Engineer: The target is a WYL domain-containing protein from Methanosarcinaceae, possibly a single domain of it: MSLEIIKQAITNRNIIRFYYDDKQRIVEPYLIGNTSTGKQSLRAYQIGGYSNSKIPAWKIFTVMNMYDVVLTDDSFSRRPDYNPNDRGMMSILYRVE

The starting minibinder is: NDLLFLRGLPPQDREVLSETYAYIQTIRDPVIRAALLRRLIAFVARYRANGQDRVLKRRFLRDIAKAFRVVERIEGREDPGEDDDD

Predicted starting complex, target first:
């Protein structure tokens, strides 16, 4: 369920809202891939919600640790600093083109 | 999805729960892995018994995601760029 919502948001370039470490996050989702620790993860630009560090900023989230994922009606434009060949991923499964 | 314990559930449920099962199998600690597998199987039985109640599914997925996060910290499986509460 979460993965299908995230894929839909990547395809349609919609902002998503979810909880991660019990804190709400609001992000622009760009890319799903597999990391070197064997986890399927989302590369996203966090624009709102909780963050100890300054936002907006690029973040990575483990998909299986995301919960209550909601597709919003708000859309985003592809950022010029987005790297579609994400070096943090051993393989890329789905991405904003 | 071809896991027998998920047979008969709606396709969307089979997909997310089979992903949950697969992730549990990657856990290194066999005691934790067995405990989380029991929770998944118990959830599926309760889900069927309660008419596939969406509130039960949402609560289970939330609780299991939190458990996975704890396991990842215990097993040192955090990736670079996964900033936490600092």
């Amino acid at each position: 369920m979460s993965l299908e919502i995230i894929k839909q948001a990547i395809t349609n370039r919609n902002i998503i809202r979810f909880y991660y470490d019990d804190k709400q996050r609001i992000v622009e989702p760009y890319l799903i891939g597999n990391t070197s620790t064997g986890k399927q993860s989302l590369r996203a630009y966090q624009i709102g919600g909780y963050s100890n560090s300054k936002i907006p900023a690029w973040k990575i989230f483990t998909v299986m640790n995301m919960y209550d994922v909601v597709l919003t009606d708000d859309s985003f434009s592809r950022r010029p600093d987005y790297n579609p060949n994400d070096r943090g991923m051993m393989s890329i499964l789905y991405r904003v083109e | 999805n071809d896991l027998l314990f998920l047979r008969g559930l709606p396709p969307q449920d089979r997909e997310v729960l089979s992903e949950t099962y697969a992730y549990i199998q990657t856990i290194r600690d066999p005691v934790i892995r067995a405990a989380l597998l029991r929770r998944l199987i118990a959830f599926v039985a309760r889900y069927r018994a309660n008419g596939q109640d969406r509130v039960l599914k949402r609560r289970f997925l939330r609780d299991i995601a939190k458990a996975f996060r704890v396991v990842e910290r215990i097993e040192g499986r955090e990736d670079p760029g996964e900033d936490d509460d600092d």

Analyst: Every structure and every change in binding discussed here is computed, and none is measured.

Engineer: What does p.Val16Ala do in the binder's first helix?

Analyst: Predicted binding is essentially unchanged. Val16 rests against the target's Met1, and the smaller alanine only grazes it, which suggests that this hydrophobic contact contributes little. The starting design remains the baseline.

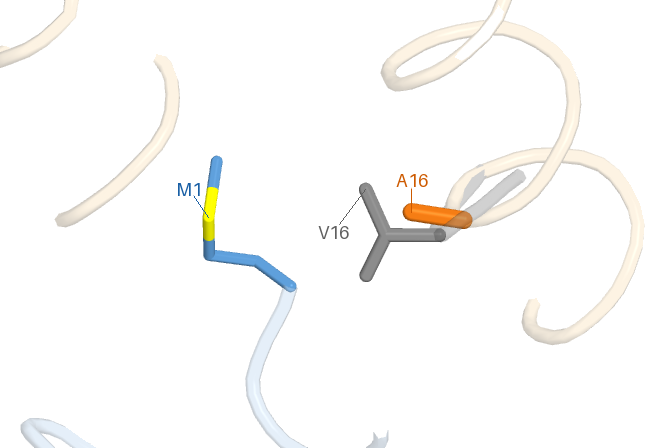
The binder's p.Val16Ala beside target Met1, with the old side chain in gray, the new one in orange and target residues in blue. Here and below, any dashes link polar atoms that lie close in one sampled model; the text counts only contacts that most of the models share.

Engineer: And p.Glu72Asp, in the third helix?

Analyst: That gives a predicted gain and becomes the baseline. Glu72 forms a salt bridge with target Lys39 and a hydrogen bond with target Asn65. Aspartate keeps both with a shorter side chain, while the packing against Lys39 passes to the binder's Tyr23. A shorter acid may hold the same partners with less flexibility to give up.

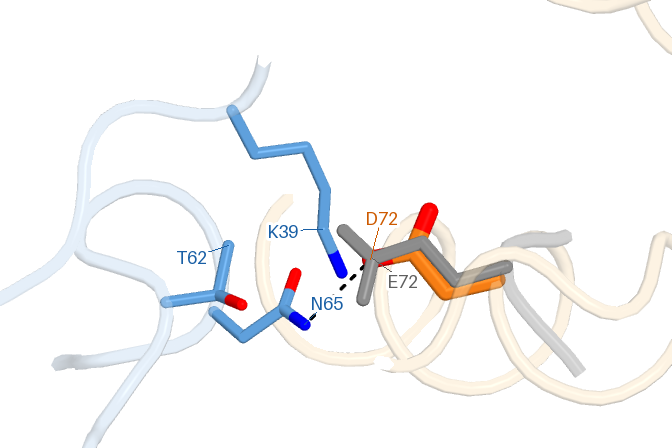
The p.Glu72Asp mutation with target Lys39, Thr62 and Asn65.

Engineer: The next step stays in that helix, with p.Leu61Phe/p.Lys66Arg.

Analyst: The calculation favors the pair, so both are carried forward. Leu61 has no stable target contact, whereas Phe61 lies against target Tyr67, a natural partner for an aromatic ring. Lys66 touches that tyrosine and pairs with target Asp22, but Arg66 keeps neither contact. The pose also shifts, bringing the binder's Gln12 against target Ser2 and Asp68. This step cannot divide the credit between the mutations.

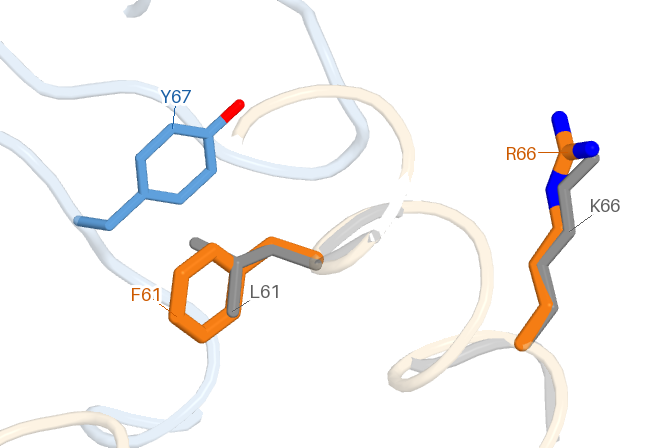
The p.Leu61Phe/p.Lys66Arg mutations near target Tyr67, with the old binder superimposed on the new pose.

Engineer: What about p.Glu19Trp in the first helix?

Analyst: It brings a large predicted loss and is discarded. Glu19 hardly reaches target Met64, while tryptophan contacts the target's Leu3, Val63 and Met64. Those hydrophobic neighbors look suitable, so the new contacts do not explain the result. The rigid double ring may be too bulky to settle well among them.

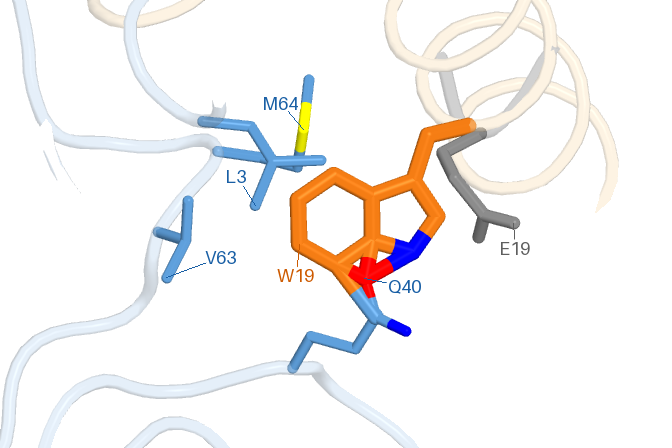
The p.Glu19Trp mutation with target Leu3, Gln40, Val63 and Met64, the old binder overlaid on the new pose.

Engineer: How does p.Asp86Glu fare, at the tip of the binder's acidic tail?

Analyst: The calculation is indifferent, and the baseline stays. Asp86 has a salt bridge to target Arg25, while the longer glutamate finds no lasting partner. An exposed charge pair at a mobile chain end is probably worth little.

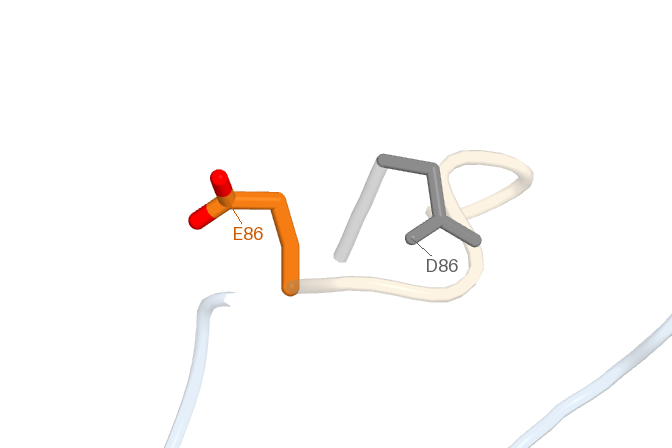
The p.Asp86Glu mutation, with the old binder overlaid on the new pose and no target residue near enough to draw.

Engineer: What happens with p.Glu19Gln/p.Phe68Gln, one mutation in each contacting helix?

Analyst: There is no clear predicted change, so neither is kept. The uncharged Gln19 sits more closely against target Met64 than glutamate does. Gln68 preserves the phenylalanine's contact with that methionine and adds a hydrogen bond to target Asn65, though the binder's Ala65 loses its contact there. Both mutations could be neutral, or their effects could cancel.

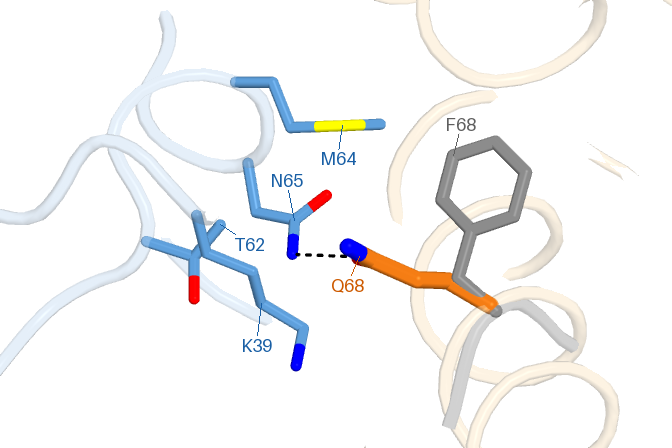
The p.Phe68Gln mutation with target Lys39, Thr62, Met64 and Asn65.

Engineer: And p.Asp79Thr, in the loop after the third helix?

Analyst: This one is disfavored by the calculation and dropped. Asp79 accepts hydrogen bonds from the target's Thr35, Ser36 and Thr37, including the Thr37 backbone, and forms a salt bridge with target Lys39. Threonine manages only to touch Thr35 and hydrogen-bond to Lys39. A cluster of donors beside a positive charge seems to call for a carboxylate, which one neutral hydroxyl cannot replace.

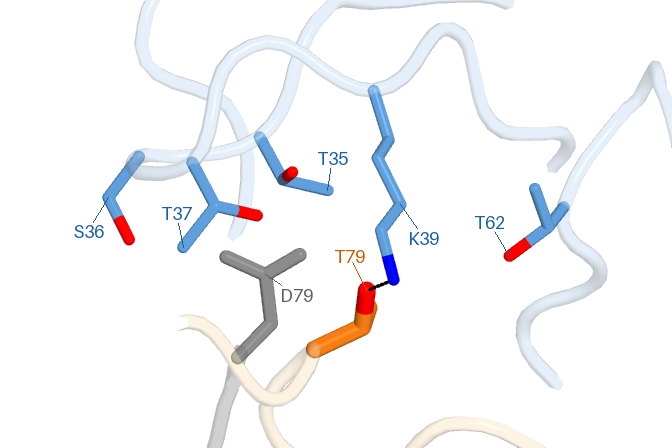
The p.Asp79Thr mutation with target Thr35, Ser36, Thr37, Lys39 and Thr62.

Engineer: Further along the tail, what does p.Glu82Ala do?

Analyst: Predicted binding stays about level, and the baseline is unchanged. The glutamate's hydrogen bond to target Thr62 disappears, and alanine just brushes target Ile60. Unlike the network around Asp79, this bond appears dispensable, perhaps because water can replace it easily.

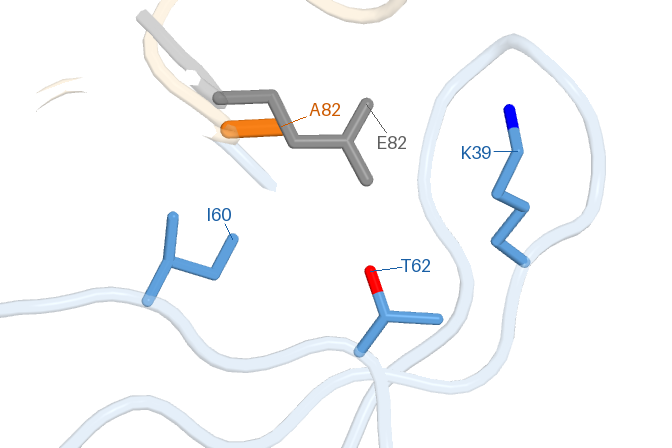
The p.Glu82Ala mutation with target Lys39, Ile60 and Thr62.

Engineer: Then comes p.Arg54Pro, early in the third helix.

Analyst: It is neither favored nor disfavored by the calculation, and it is not adopted. Neither arginine nor proline holds a consistent contact with the target here. Proline often disrupts helices, but it is more easily accommodated near their beginning, which may explain the tolerance.

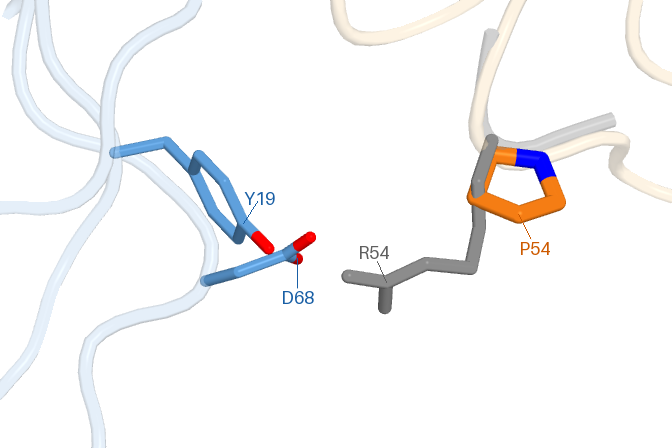
The p.Arg54Pro mutation with target Tyr19 and Asp68.

Engineer: What about p.Lys57Leu/p.Asp72Glu, both in that helix?

Analyst: The predicted loss is large, and both are rejected. In the baseline, Lys57 lies against target Tyr67 and pairs with target Asp68, while Asp72 pairs with target Lys39. The mutant has no reliable bound arrangement, so its contacts cannot be read. Leucine removes a charge and glutamate reverses an earlier favored mutation, so either could contribute.

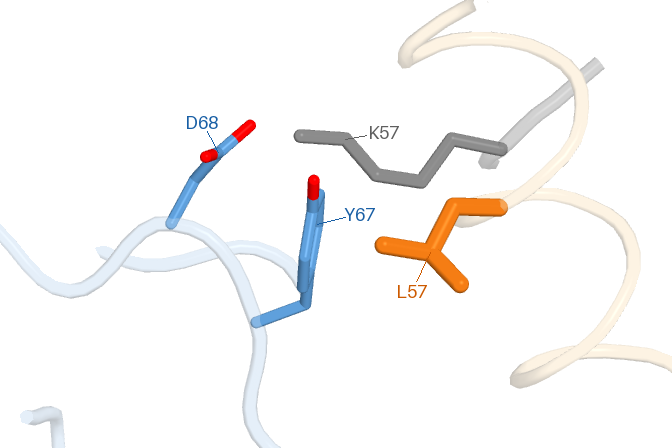
The p.Lys57Leu mutation with target Tyr67 and Asp68.

Engineer: Back in the first helix, how does p.Gln12Asn do?

Analyst: The calculation disfavors it, so glutamine stays. Gln12 fits against the target's Met1, Ser2, Asp68 and Val69 and hydrogen-bonds to the backbone of the last two. Asparagine retains only the Met1 contact. It offers the same amide group but is one carbon shorter, apparently too short to reach that backbone.

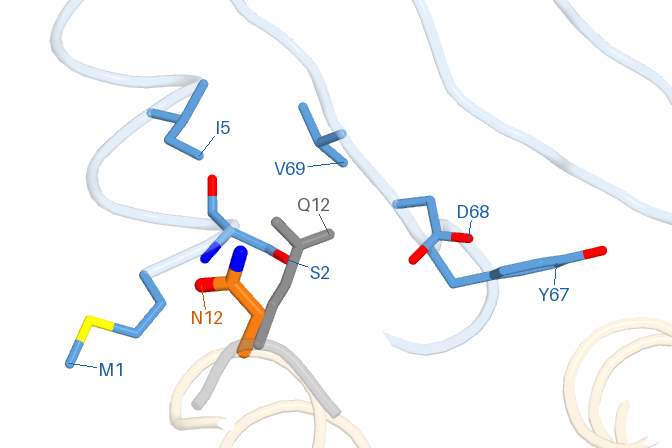
The p.Gln12Asn mutation with target Met1, Ser2, Ile5, Tyr67, Asp68 and Val69.

Engineer: And p.Phe61Thr in the third helix?

Analyst: A large predicted loss keeps Phe61 in the baseline. Threonine still touches target Tyr67 and also contacts target Asn65, but it lacks the broad face of a ring. Meanwhile, the binder's Gln12 loses its hold on target Ser2 and Asp68. Those contacts arrived in the same step as Phe61, so the ring may help set the pose that allows them.

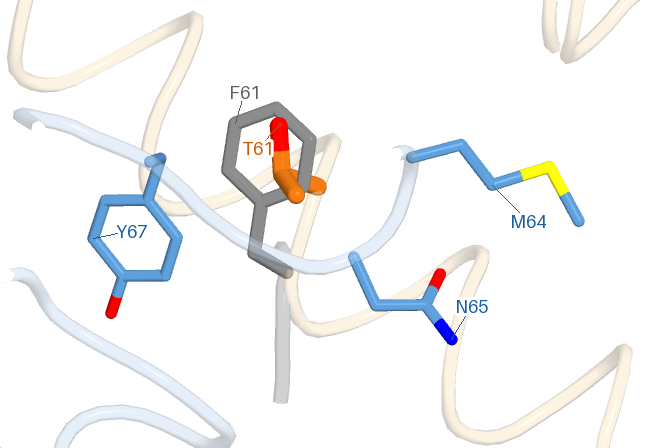
The p.Phe61Thr mutation with target Met64, Asn65 and Tyr67.

Engineer: What does a larger residue do at position 12, with p.Gln12Trp?

Analyst: The result is a predicted loss, and the baseline holds. Tryptophan covers the target's Met1, Ser2, Ile5 and Asp68, but gives up glutamine's hydrogen bonds to the backbone of Asp68 and Val69. Asparagine loses those too, which suggests that a well-placed amide matters more here than extra surface.

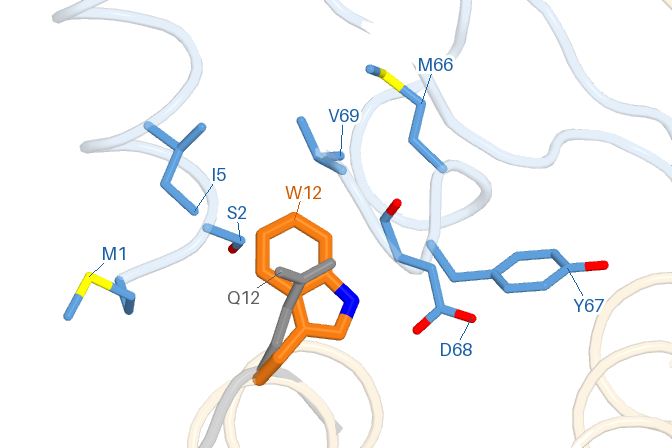
The p.Gln12Trp mutation with target Met1, Ser2, Ile5, Met66, Tyr67, Asp68 and Val69.

Engineer: The next step is p.Tyr23Arg/p.Asp86Gln, in the first helix and the tail.

Analyst: It is strongly disfavored by the calculation and set aside. Arg23 keeps the tyrosine's contact with target Met64 but places a positive charge near target Lys39. The pose shifts, and Gln86 trades the salt bridge with target Arg25 for a different patch, including the target's Arg43, Trp58, Tyr82 and Asn83. The binder's Gln12 also loses contacts with target Ser2 and Asp68. Repulsion from Lys39 is a plausible cause, but the two mutations are not separated.

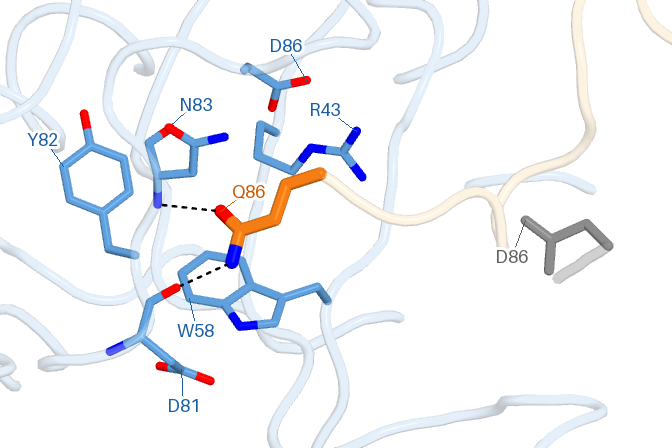
The p.Asp86Gln mutation with target Arg43, Trp58, Asp81, Tyr82, Asn83 and Asp86, the old binder superimposed on the new pose.

Engineer: How about p.Glu19Leu?

Analyst: Here there is a predicted gain, and leucine joins the baseline. It nestles against target Met64, which glutamate scarcely touches, and the binder's Tyr23 picks up a contact with target Lys39. Tryptophan and glutamine reach Met64 as well, so contact alone does not seem sufficient. The site appears to prefer a nonpolar side chain of moderate size.

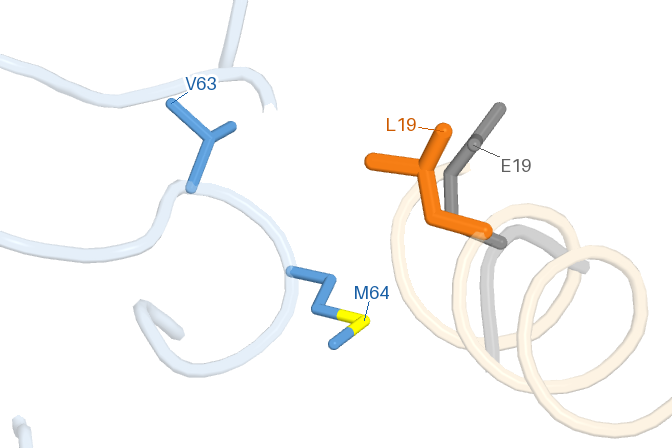
The p.Glu19Leu mutation with target Val63 and Met64.

Engineer: And p.Arg62Glu/p.Asp79Tyr, in the third helix and the following loop?

Analyst: The calculation strongly disfavors them and yields no trustworthy pose, so neither is retained. In the baseline, Arg62 forms a salt bridge with target Asp22, and Asp79 binds the target's Thr35 to Thr37 stretch and Lys39. Glutamate would face a like charge, and tyrosine would put a bulky neutral ring in the carboxylate's place. The latter fits the predicted loss with Thr79, but each mutation's share is unknown.

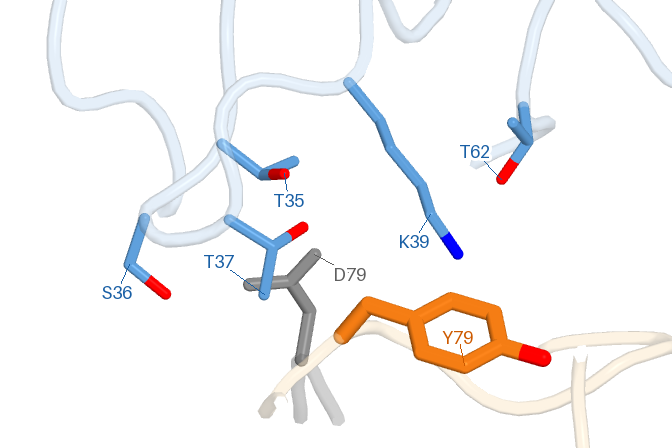
The p.Asp79Tyr mutation with target Thr35, Ser36, Thr37, Lys39 and Thr62.

Engineer: What does p.Thr20Gln do in the first helix?

Analyst: It is favored by the calculation and enters the baseline. Thr20 only skims target Met64, whereas the longer glutamine lies against it and hydrogen-bonds to its backbone. The binder's Leu19 now contacts target Val63, and Glu15 contacts target Leu3, although Asp79 loses some hydrogen bonds. The extra reach probably helps seat the helix.

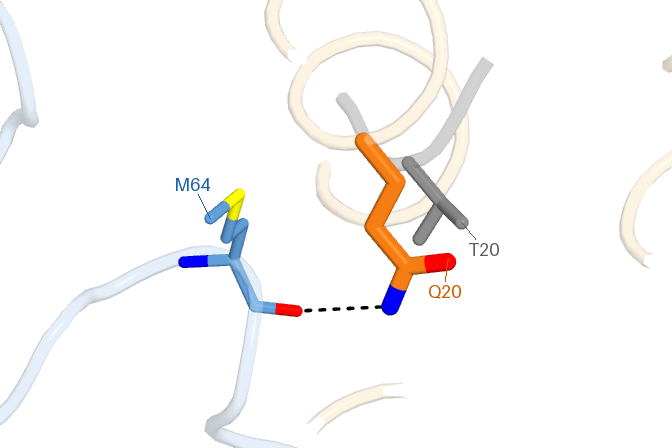
The p.Thr20Gln mutation beside target Met64.

Engineer: What about p.Lys57Leu on its own?

Analyst: That produces a large predicted loss, so lysine stays. Leucine keeps neither the contact with target Tyr67 nor the salt bridge with target Asp68, and the binder's Gln12 stops packing against target Asp68 and Val69. Lysine seems to suit this spot because its carbon chain can lie along the ring while its charged tip meets the acid. This mutation could account for much of the earlier paired loss, although the baseline now differs.

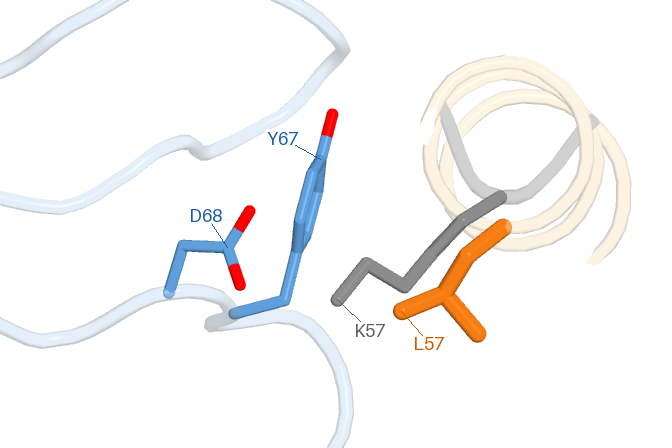
The p.Lys57Leu mutation alongside target Tyr67 and Asp68.

Engineer: Which design comes out best overall?

Analyst: The one carrying p.Glu19Leu/p.Thr20Gln/p.Leu61Phe/p.Lys66Arg/p.Glu72Asp. It shows a large predicted gain over the start, with a confidently modelled interface. Its sequence is: NDLLFLRGLPPQDREVLSLQYAYIQTIRDPVIRAALLRRLIAFVARYRANGQDRVLKRRFFRDIARAFRVVDRIEGREDPGEDDDD

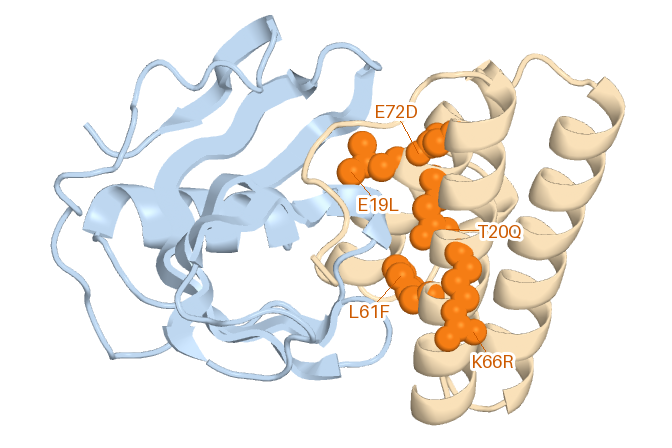
The whole final complex, with the target in pale blue, the binder in pale orange and side chains that differ from the start as orange spheres.

Engineer: So what does this target want from a binder?

Analyst: The predictions favor close-fitting contacts along the target's stretch from Val63 to Val69. Around target Met64, they favor a medium-sized hydrophobic residue, Leu19, and an amide long enough to reach the backbone, Gln20, with the binder's Tyr23 and Phe68 packed alongside. At target Tyr67 and Asp68, they favor the aromatic Phe61, the long, positive Lys57, and Gln12 for its backbone hydrogen bonds. Around target Lys39 and the nearby threonines, they favor short acids at binder positions 72 and 79.

The predictions discourage tryptophan at binder positions 12 and 19, shortening Gln12, replacing the Phe61 ring with a small polar group, and removing the charge from Lys57 or Asp79. Placing a positive charge near target Lys39 or a negative one near target Asp22 also looks risky, though that evidence comes only from paired mutations. The single substitutions at binder positions 16, 54, 82 and 86 leave predicted binding about the same, so those sites appear to offer more freedom.